Biochemist: The target is a hydrolase from Actinomycetota, possibly a single domain of it, and the binder is a 64-residue minibinder.

Target sequence: MADFNVPSTALLLMDFQKSIINRFGEAGTELMPKVAAVKKAAEDVGMLVILVRVTFRSGYPEISDNNVRFSGVKTRGLLTEDDPESSFHEALVPNSAQLVVTKNRVSAFHSTSLEQLLNVREIKHLVLAGVATSGCVLSTFIDGSDRDFKISVIEDCCLDADAEITNFLMKRIFAPNATILSSKDFIAGLI

Starting binder: DDDDFFDIFSFNGPFSRDMQRLLRRYLAKLLRNGKITEDDVRRLRRIFPNFFPDDFEEFIEEFS

Modelled complex:
Amino acid sequence: MADFNVPSTALLLMDFQKSIINRFGEAGTELMPKVAAVKKAAEDVGMLVILVRVTFRSGYPEISDNNVRFSGVKTRGLLTEDDPESSFHEALVPNSAQLVVTKNRVSAFHSTSLEQLLNVREIKHLVLAGVATSGCVLSTFIDGSDRDFKISVIEDCCLDADAEITNFLMKRIFAPNATILSSKDFIAGLI
Amino acid sequence: DDDDFFDIFSFNGPFSRDMQRLLRRYLAKLLRNGKITEDDVRRLRRIFPNFFPDDFEEFIEEFS
């Protein structure tokens, strides 16, 4: 049974945005009730929950021509902050007190207020969930590990284009330096 | 093409220089400690072809 020091733990829910989840089709639809249950359980015990989103201002001033990956976002007109489809999925509607971190790159730490928000609250343990497993989850895992955070990952609240990618990352890449949990085990560890 | 959207989000483009350094350091630690194998790193490279652009064989050879 997982056991959490709630005051020093933060749950990071990353990139669960309408347009992103919609691209995963049925798998995305099936994921979101689990993410919502995890969010509610964490909130019910007073654990810090941070919603992370990736958006860009109109005209994409945050994207340089040198960035091949995000040039595709610009070319396709994706993830602008004024697009209603860039909003969090309906299952994760933030209340007025919700902490939100907006990023313009893959890692939730990259050029964001995340580290400051975590440090002022003396957070020592990150619980990660997000899409894609090989994208923001992997990058944030690596960044968090290098900052000496203890890491847990909720494996059934992560998704990638191919389930084998998620499975390989969980079992071979994350597990040596993280606790891998199901959503059910996370919730049970809170009581 | 709908599949192009997944390519954007699944790190098919080049990693930033800082992320490459951090990932290499992480993988080197795990290889050194026997926690992952050379096959695991080769599988990661197949998933992310830009992970070790020019020095992959040199990276792997350090842990042979």

What does the site look like?

Structural biologist: It is made of helices and loops, with hydrophobic patches among charged side chains. The binder's first helix lies by target Ile20, Arg23 and Arg76, its second by Ile142, and its third by Phe168 and Arg172. All structures and binding effects here are computed, not measured at the bench. Each step is compared with the parent, the best design so far.

Biochemist: What does p.Ile47Ala do, in the binder's third helix?

Structural biologist: It is predicted to impair binding. Isoleucine rests against target Ile165 and Phe168, while alanine makes no lasting contact. A methyl group is probably too short to cover that hydrophobic patch.

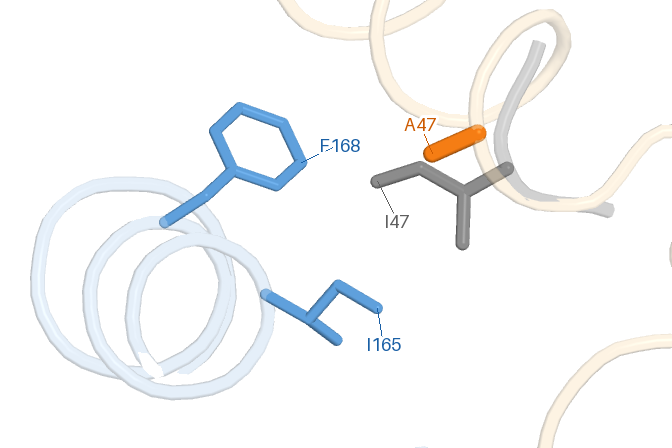
The p.Ile47Ala substitution near Ile165 and Phe168, with the old side chain gray, the new one orange and target residues blue. Only one of the repeated predictions is pictured each time, with dashes for its possible hydrogen bonds; the text follows the consensus of the predictions, so the two can differ.

Biochemist: And p.Ile8Ala, in the first helix?

Structural biologist: That is predicted to be tolerated, though the parent stays. Isoleucine packs against target Gly72 and Val73 and hydrogen-bonds through its backbone to Arg69; alanine only grazes them. New contacts elsewhere, including binder Phe15 against target Arg69 and Leu138, may compensate.

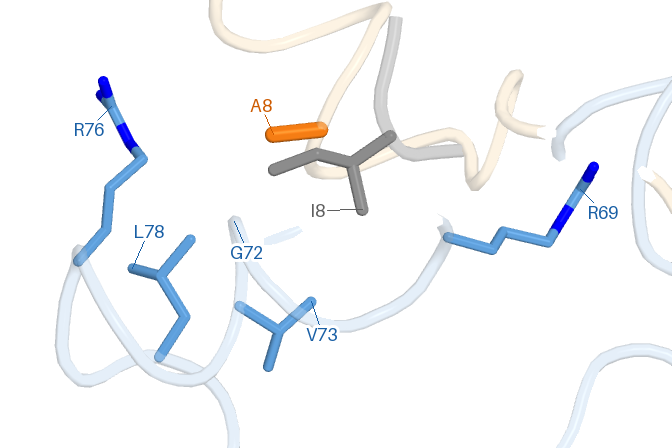
The p.Ile8Ala substitution with target Arg69, Gly72 and Val73.

Biochemist: What about p.Phe11Trp, in the loop after that helix?

Structural biologist: The calculation is indifferent, so it is not kept. Phenylalanine lies against target Ser134. Tryptophan instead meets Arg69, Val106 and Gly135, with a backbone hydrogen bond to Arg69. The larger ring finds different partners without a net gain.

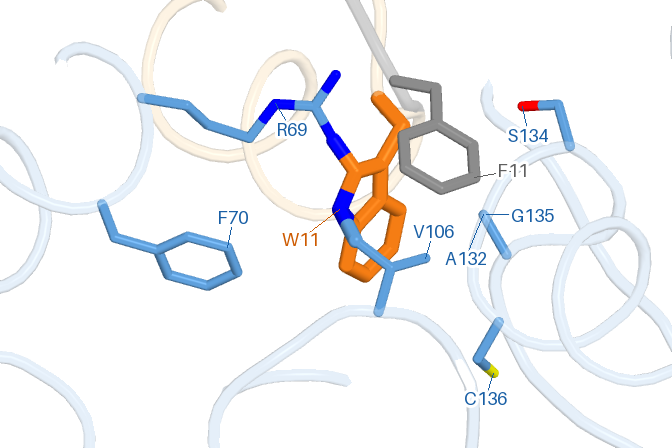
The p.Phe11Trp substitution with target Arg69, Val106, Ser134 and Gly135.

Biochemist: How does p.Phe9Asn fare, in the first helix?

Structural biologist: It is predicted to be tolerated, with no change of parent. The ring's contact with target Leu79 goes, and the small polar asparagine merely brushes Ala132 and Gly135. Neighboring contacts also drop out, perhaps offset by binder Phe15 and Phe51 reaching target Arg69 and Leu138, respectively.

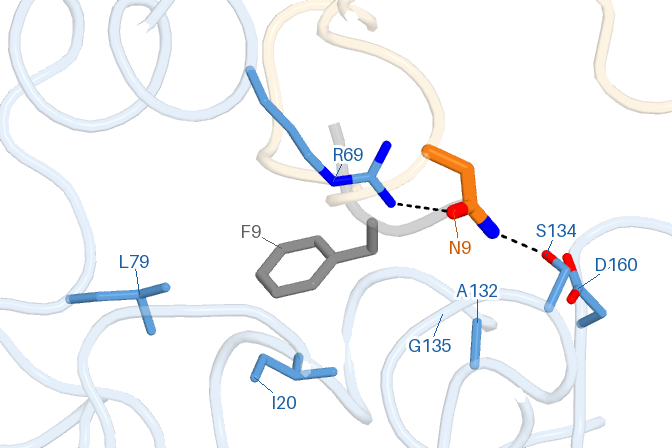
The p.Phe9Asn substitution with target Leu79, Ala132 and Gly135.

Biochemist: Suppose p.Phe6Tyr, p.Arg25Phe and p.Asp40Asn come together, one in each of the first three helices?

Structural biologist: The set is predicted to be severely damaging, and no reliable binding arrangement emerges. In the parent, Phe6 sits against target Arg23, Phe24 and Ala161, while Arg25 and Asp40 form salt bridges with target Asp146 and Arg172. Removing both charges is a plausible cause, but no single substitution can be blamed.

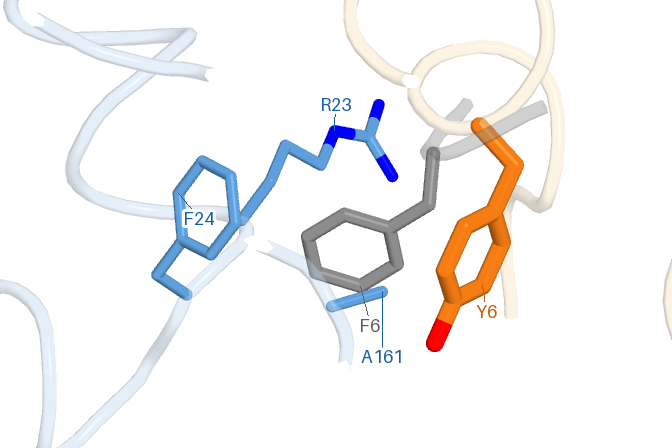
The p.Phe6Tyr substitution with target Arg23, Phe24 and Ala161.

Biochemist: What happens with p.Asp40Gln alone?

Structural biologist: The calculation strongly disfavors it, and cannot place the binder with confidence. Aspartate lies against target Arg172 and pairs with its positive charge. Glutamine is longer and neutral, so it cannot form that salt bridge. Losing the charge could also explain the set containing asparagine here.

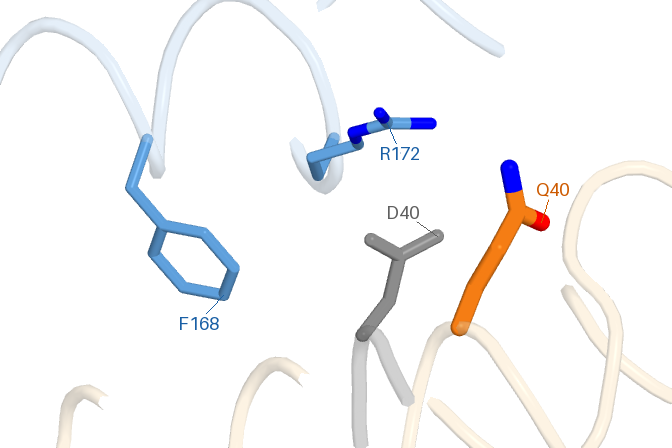
The p.Asp40Gln substitution with target Phe168 and Arg172.

Biochemist: And p.Tyr26Phe, in the second helix?

Structural biologist: It is predicted to impair binding greatly, leaving no trustworthy model of the complex. Tyrosine nestles among target Phe141, Ile142, Ile173 and Asn177 and hydrogen-bonds to the backbone of Ile173. Phenylalanine lacks only the hydroxyl, which suggests that this bond anchors the ring.

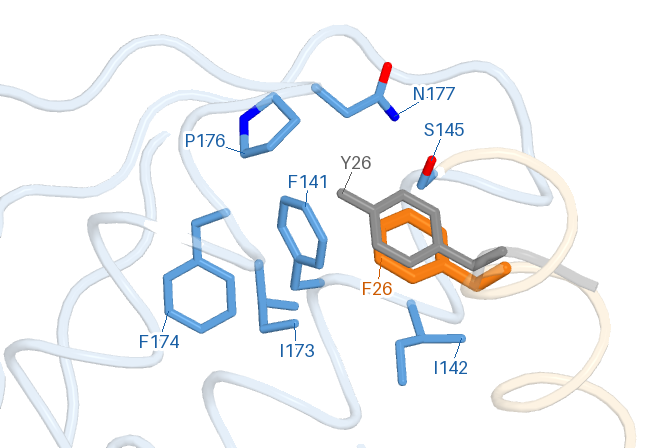
The p.Tyr26Phe substitution with target Phe141, Ile142, Ile173 and Asn177.

Biochemist: What of p.Lys35Phe, in the loop before the third helix?

Structural biologist: Predicted binding is about the same, and lysine stays. Either side chain rests on target Pro176, and binder Asp40 adds a contact with target Phe168. The proline seems to accept an aromatic ring as readily as lysine's hydrocarbon stem.

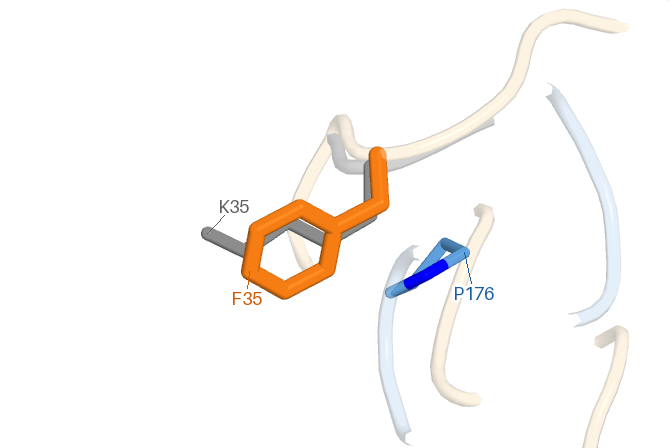
The p.Lys35Phe substitution with target Pro176.

Biochemist: What does the calculation make of p.Phe11Ala?

Structural biologist: It is predicted to be advantageous, and becomes the parent. Alanine keeps the contact with target Ser134 and adds hydrogen bonding to it through the binder's backbone. Binder Pro14 also gains a backbone hydrogen bond to target Arg69, and binder Arg43 a salt bridge with Glu164. A small side chain may let the loop settle against Ser134 in a way neither aromatic ring does.

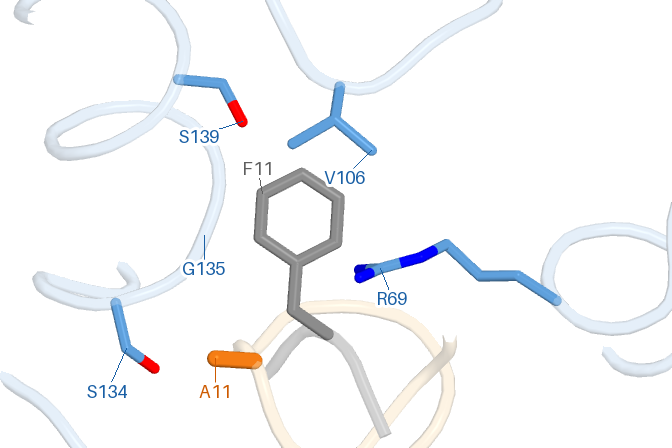
The p.Phe11Ala substitution with target Arg69, Ser134 and Gly135.

Biochemist: On that parent, how do p.Asp4Glu, p.Phe15Asp and p.Ile47Phe do together?

Structural biologist: They are disfavored by the calculation and dropped. Glu4 adds a salt bridge to its contact with target Arg76, and Phe47 adds target Glu164 to Ile165 and Phe168. However, Asp15 loses the light contacts that phenylalanine has in the loop before the second helix, with target Arg69, Ser134, Leu138 and Ser139. Binder Met19 also leaves target Ile142. These losses may outweigh the gains, but the step isolates no cause.

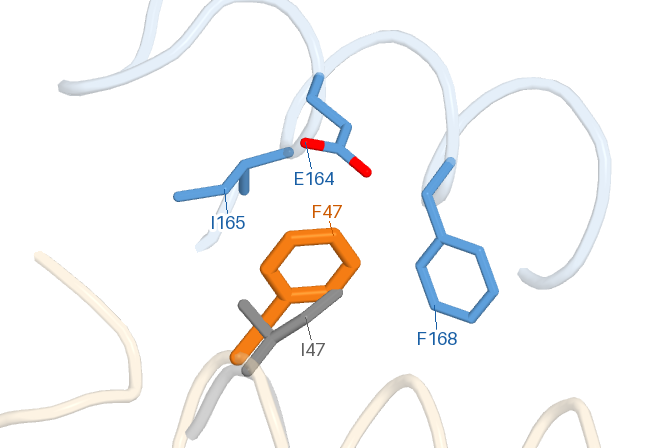
The p.Ile47Phe substitution with target Glu164, Ile165 and Phe168.

Biochemist: And p.Lys35Tyr?

Structural biologist: The prediction is neutral, so the parent stands. Tyrosine lies on target Pro176 just as lysine and phenylalanine do, suggesting that this contact needs neither a charge nor a ring.

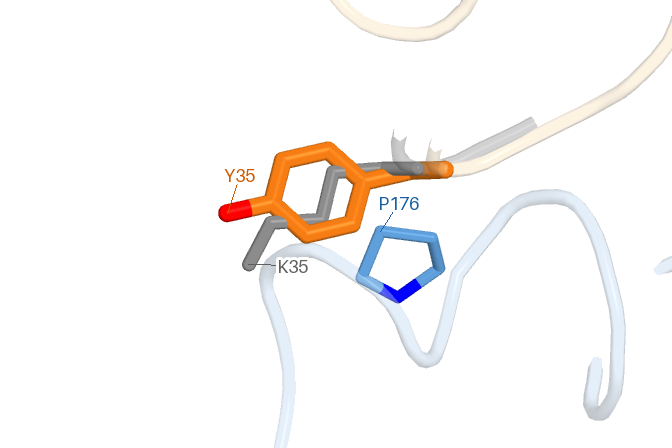
The p.Lys35Tyr substitution with target Pro176.

Biochemist: What about p.Ile47Phe by itself?

Structural biologist: It is predicted to be tolerated, but is not adopted here. Like isoleucine, the ring covers target Ile165 and Phe168, and it also reaches Glu164, while binder Asp1 loses a backbone hydrogen bond to target Arg76. Either large hydrophobic residue seems adequate. The earlier combination therefore probably suffers from its other substitutions or their interplay.

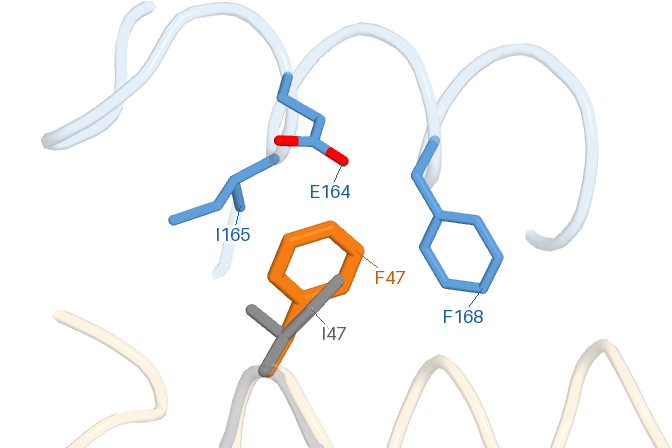
The p.Ile47Phe substitution alone, with target Glu164, Ile165 and Phe168.

Biochemist: How about p.Ile8Met, p.Phe15Asp and p.Asn50Lys?

Structural biologist: Together they are predicted to be damaging, and are not kept. Met8 retains isoleucine's contacts and extends to target Arg76. Asp15 now lies against target Arg69 and Val106, and loop position 50 stays off the target with either side chain. Binder Pro14 loses its hydrogen bond to Arg69, and first-helix contacts shift. A disturbed loop could be responsible, though the effects cannot be separated.

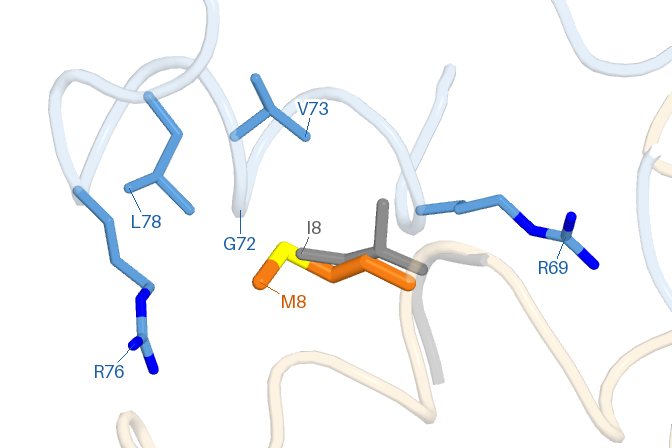
The p.Ile8Met substitution with target Arg69, Gly72, Val73 and Arg76.

Biochemist: What comes of p.Leu22Lys and p.Leu23Ile in the second helix, along with p.Ile47Phe?

Structural biologist: This set is predicted to improve binding, and all three enter the parent. Leu22 touches target Ile142 and Asp146; lysine keeps Ile142 and forms a salt bridge with Asp143, despite the like charge of nearby Arg147. Binder Ile23 touches target Leu138 as well as Ile142, where the parent's leucine meets only Ile142. Phe47 again spans target Glu164, Ile165 and Phe168. Since it is neutral alone, the gain presumably involves the second helix, but neither substitution there can take individual credit.

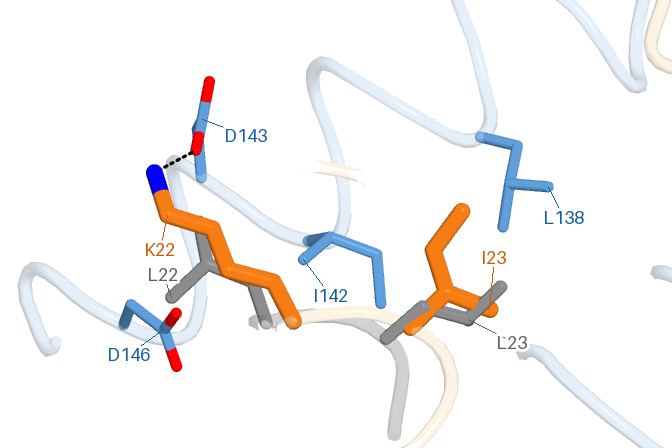
The p.Leu22Lys and p.Leu23Ile substitutions with target Leu138, Ile142, Asp143 and Asp146.

Biochemist: And p.Phe15Asp with p.Ile60Leu and p.Ser64Gln?

Structural biologist: The calculation disfavors them, so the parent remains. Positions 60 and 64, in the fourth helix and the tail, have no stable target contact before or after. Asp15 trades phenylalanine's light contacts for a salt bridge with target Arg69, but binder Gly13 and Pro14 lose their backbone hydrogen bonds to that arginine. Every set containing Asp15 fares worse, which makes it suspect, although it never appears alone.

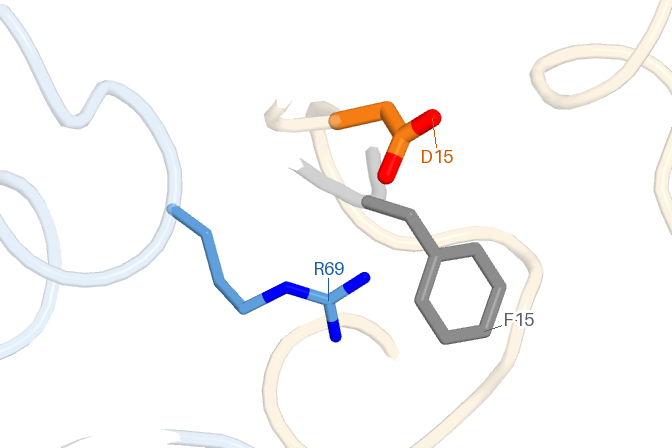
The p.Phe15Asp substitution with target Arg69, the old binder overlaid on the new pose.

Biochemist: Which design is best overall?

Structural biologist: The one carrying p.Phe11Ala, p.Leu22Lys, p.Leu23Ile and p.Ile47Phe. It is predicted to bind far better than the starting design, with a confidently modelled interface.

Final binder: DDDDFFDIFSANGPFSRDMQRKIRRYLAKLLRNGKITEDDVRRLRRFFPNFFPDDFEEFIEEFS

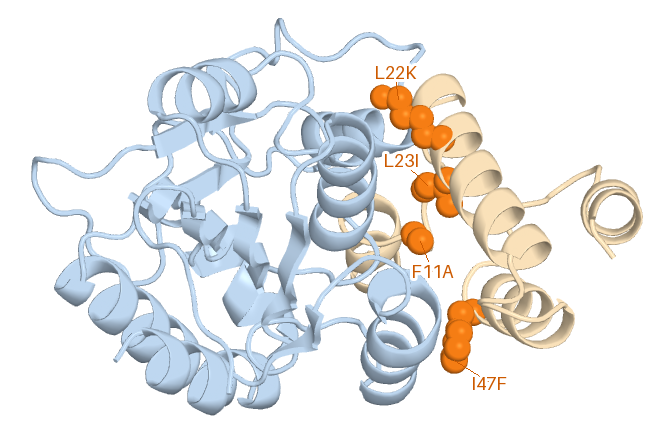
The final complex, with the target pale blue, the binder pale orange and side chains that differ from the start as orange spheres.

Biochemist: So what does this target want from a binder?

Structural biologist: The predictions favor tyrosine at binder position 26, hydrogen-bonded to the backbone of target Ile173, and aspartate at 40, paired with target Arg172. Position 47 needs a large hydrophobic side chain over target Ile165 and Phe168. Alanine suits position 11, where the loop's backbone engages target Ser134 and Arg69. Lysine at 22 and isoleucine at 23 are favored around target Asp143, Ile142 and Leu138, in combination with Phe47.

Binder Phe5 and Phe6 cover the patch around target Phe24, flanked by salt bridges from Asp2 and Asp4 to target Arg23 and Arg76, though none of these is changed alone. Positions 8, 9 and 35 look more forgiving.

The predictions argue against removing the hydroxyl at 26, neutralizing 40 or shrinking 47, and more tentatively against aspartate at 15, where a new salt bridge may come at the cost of the loop's backbone hydrogen bonds.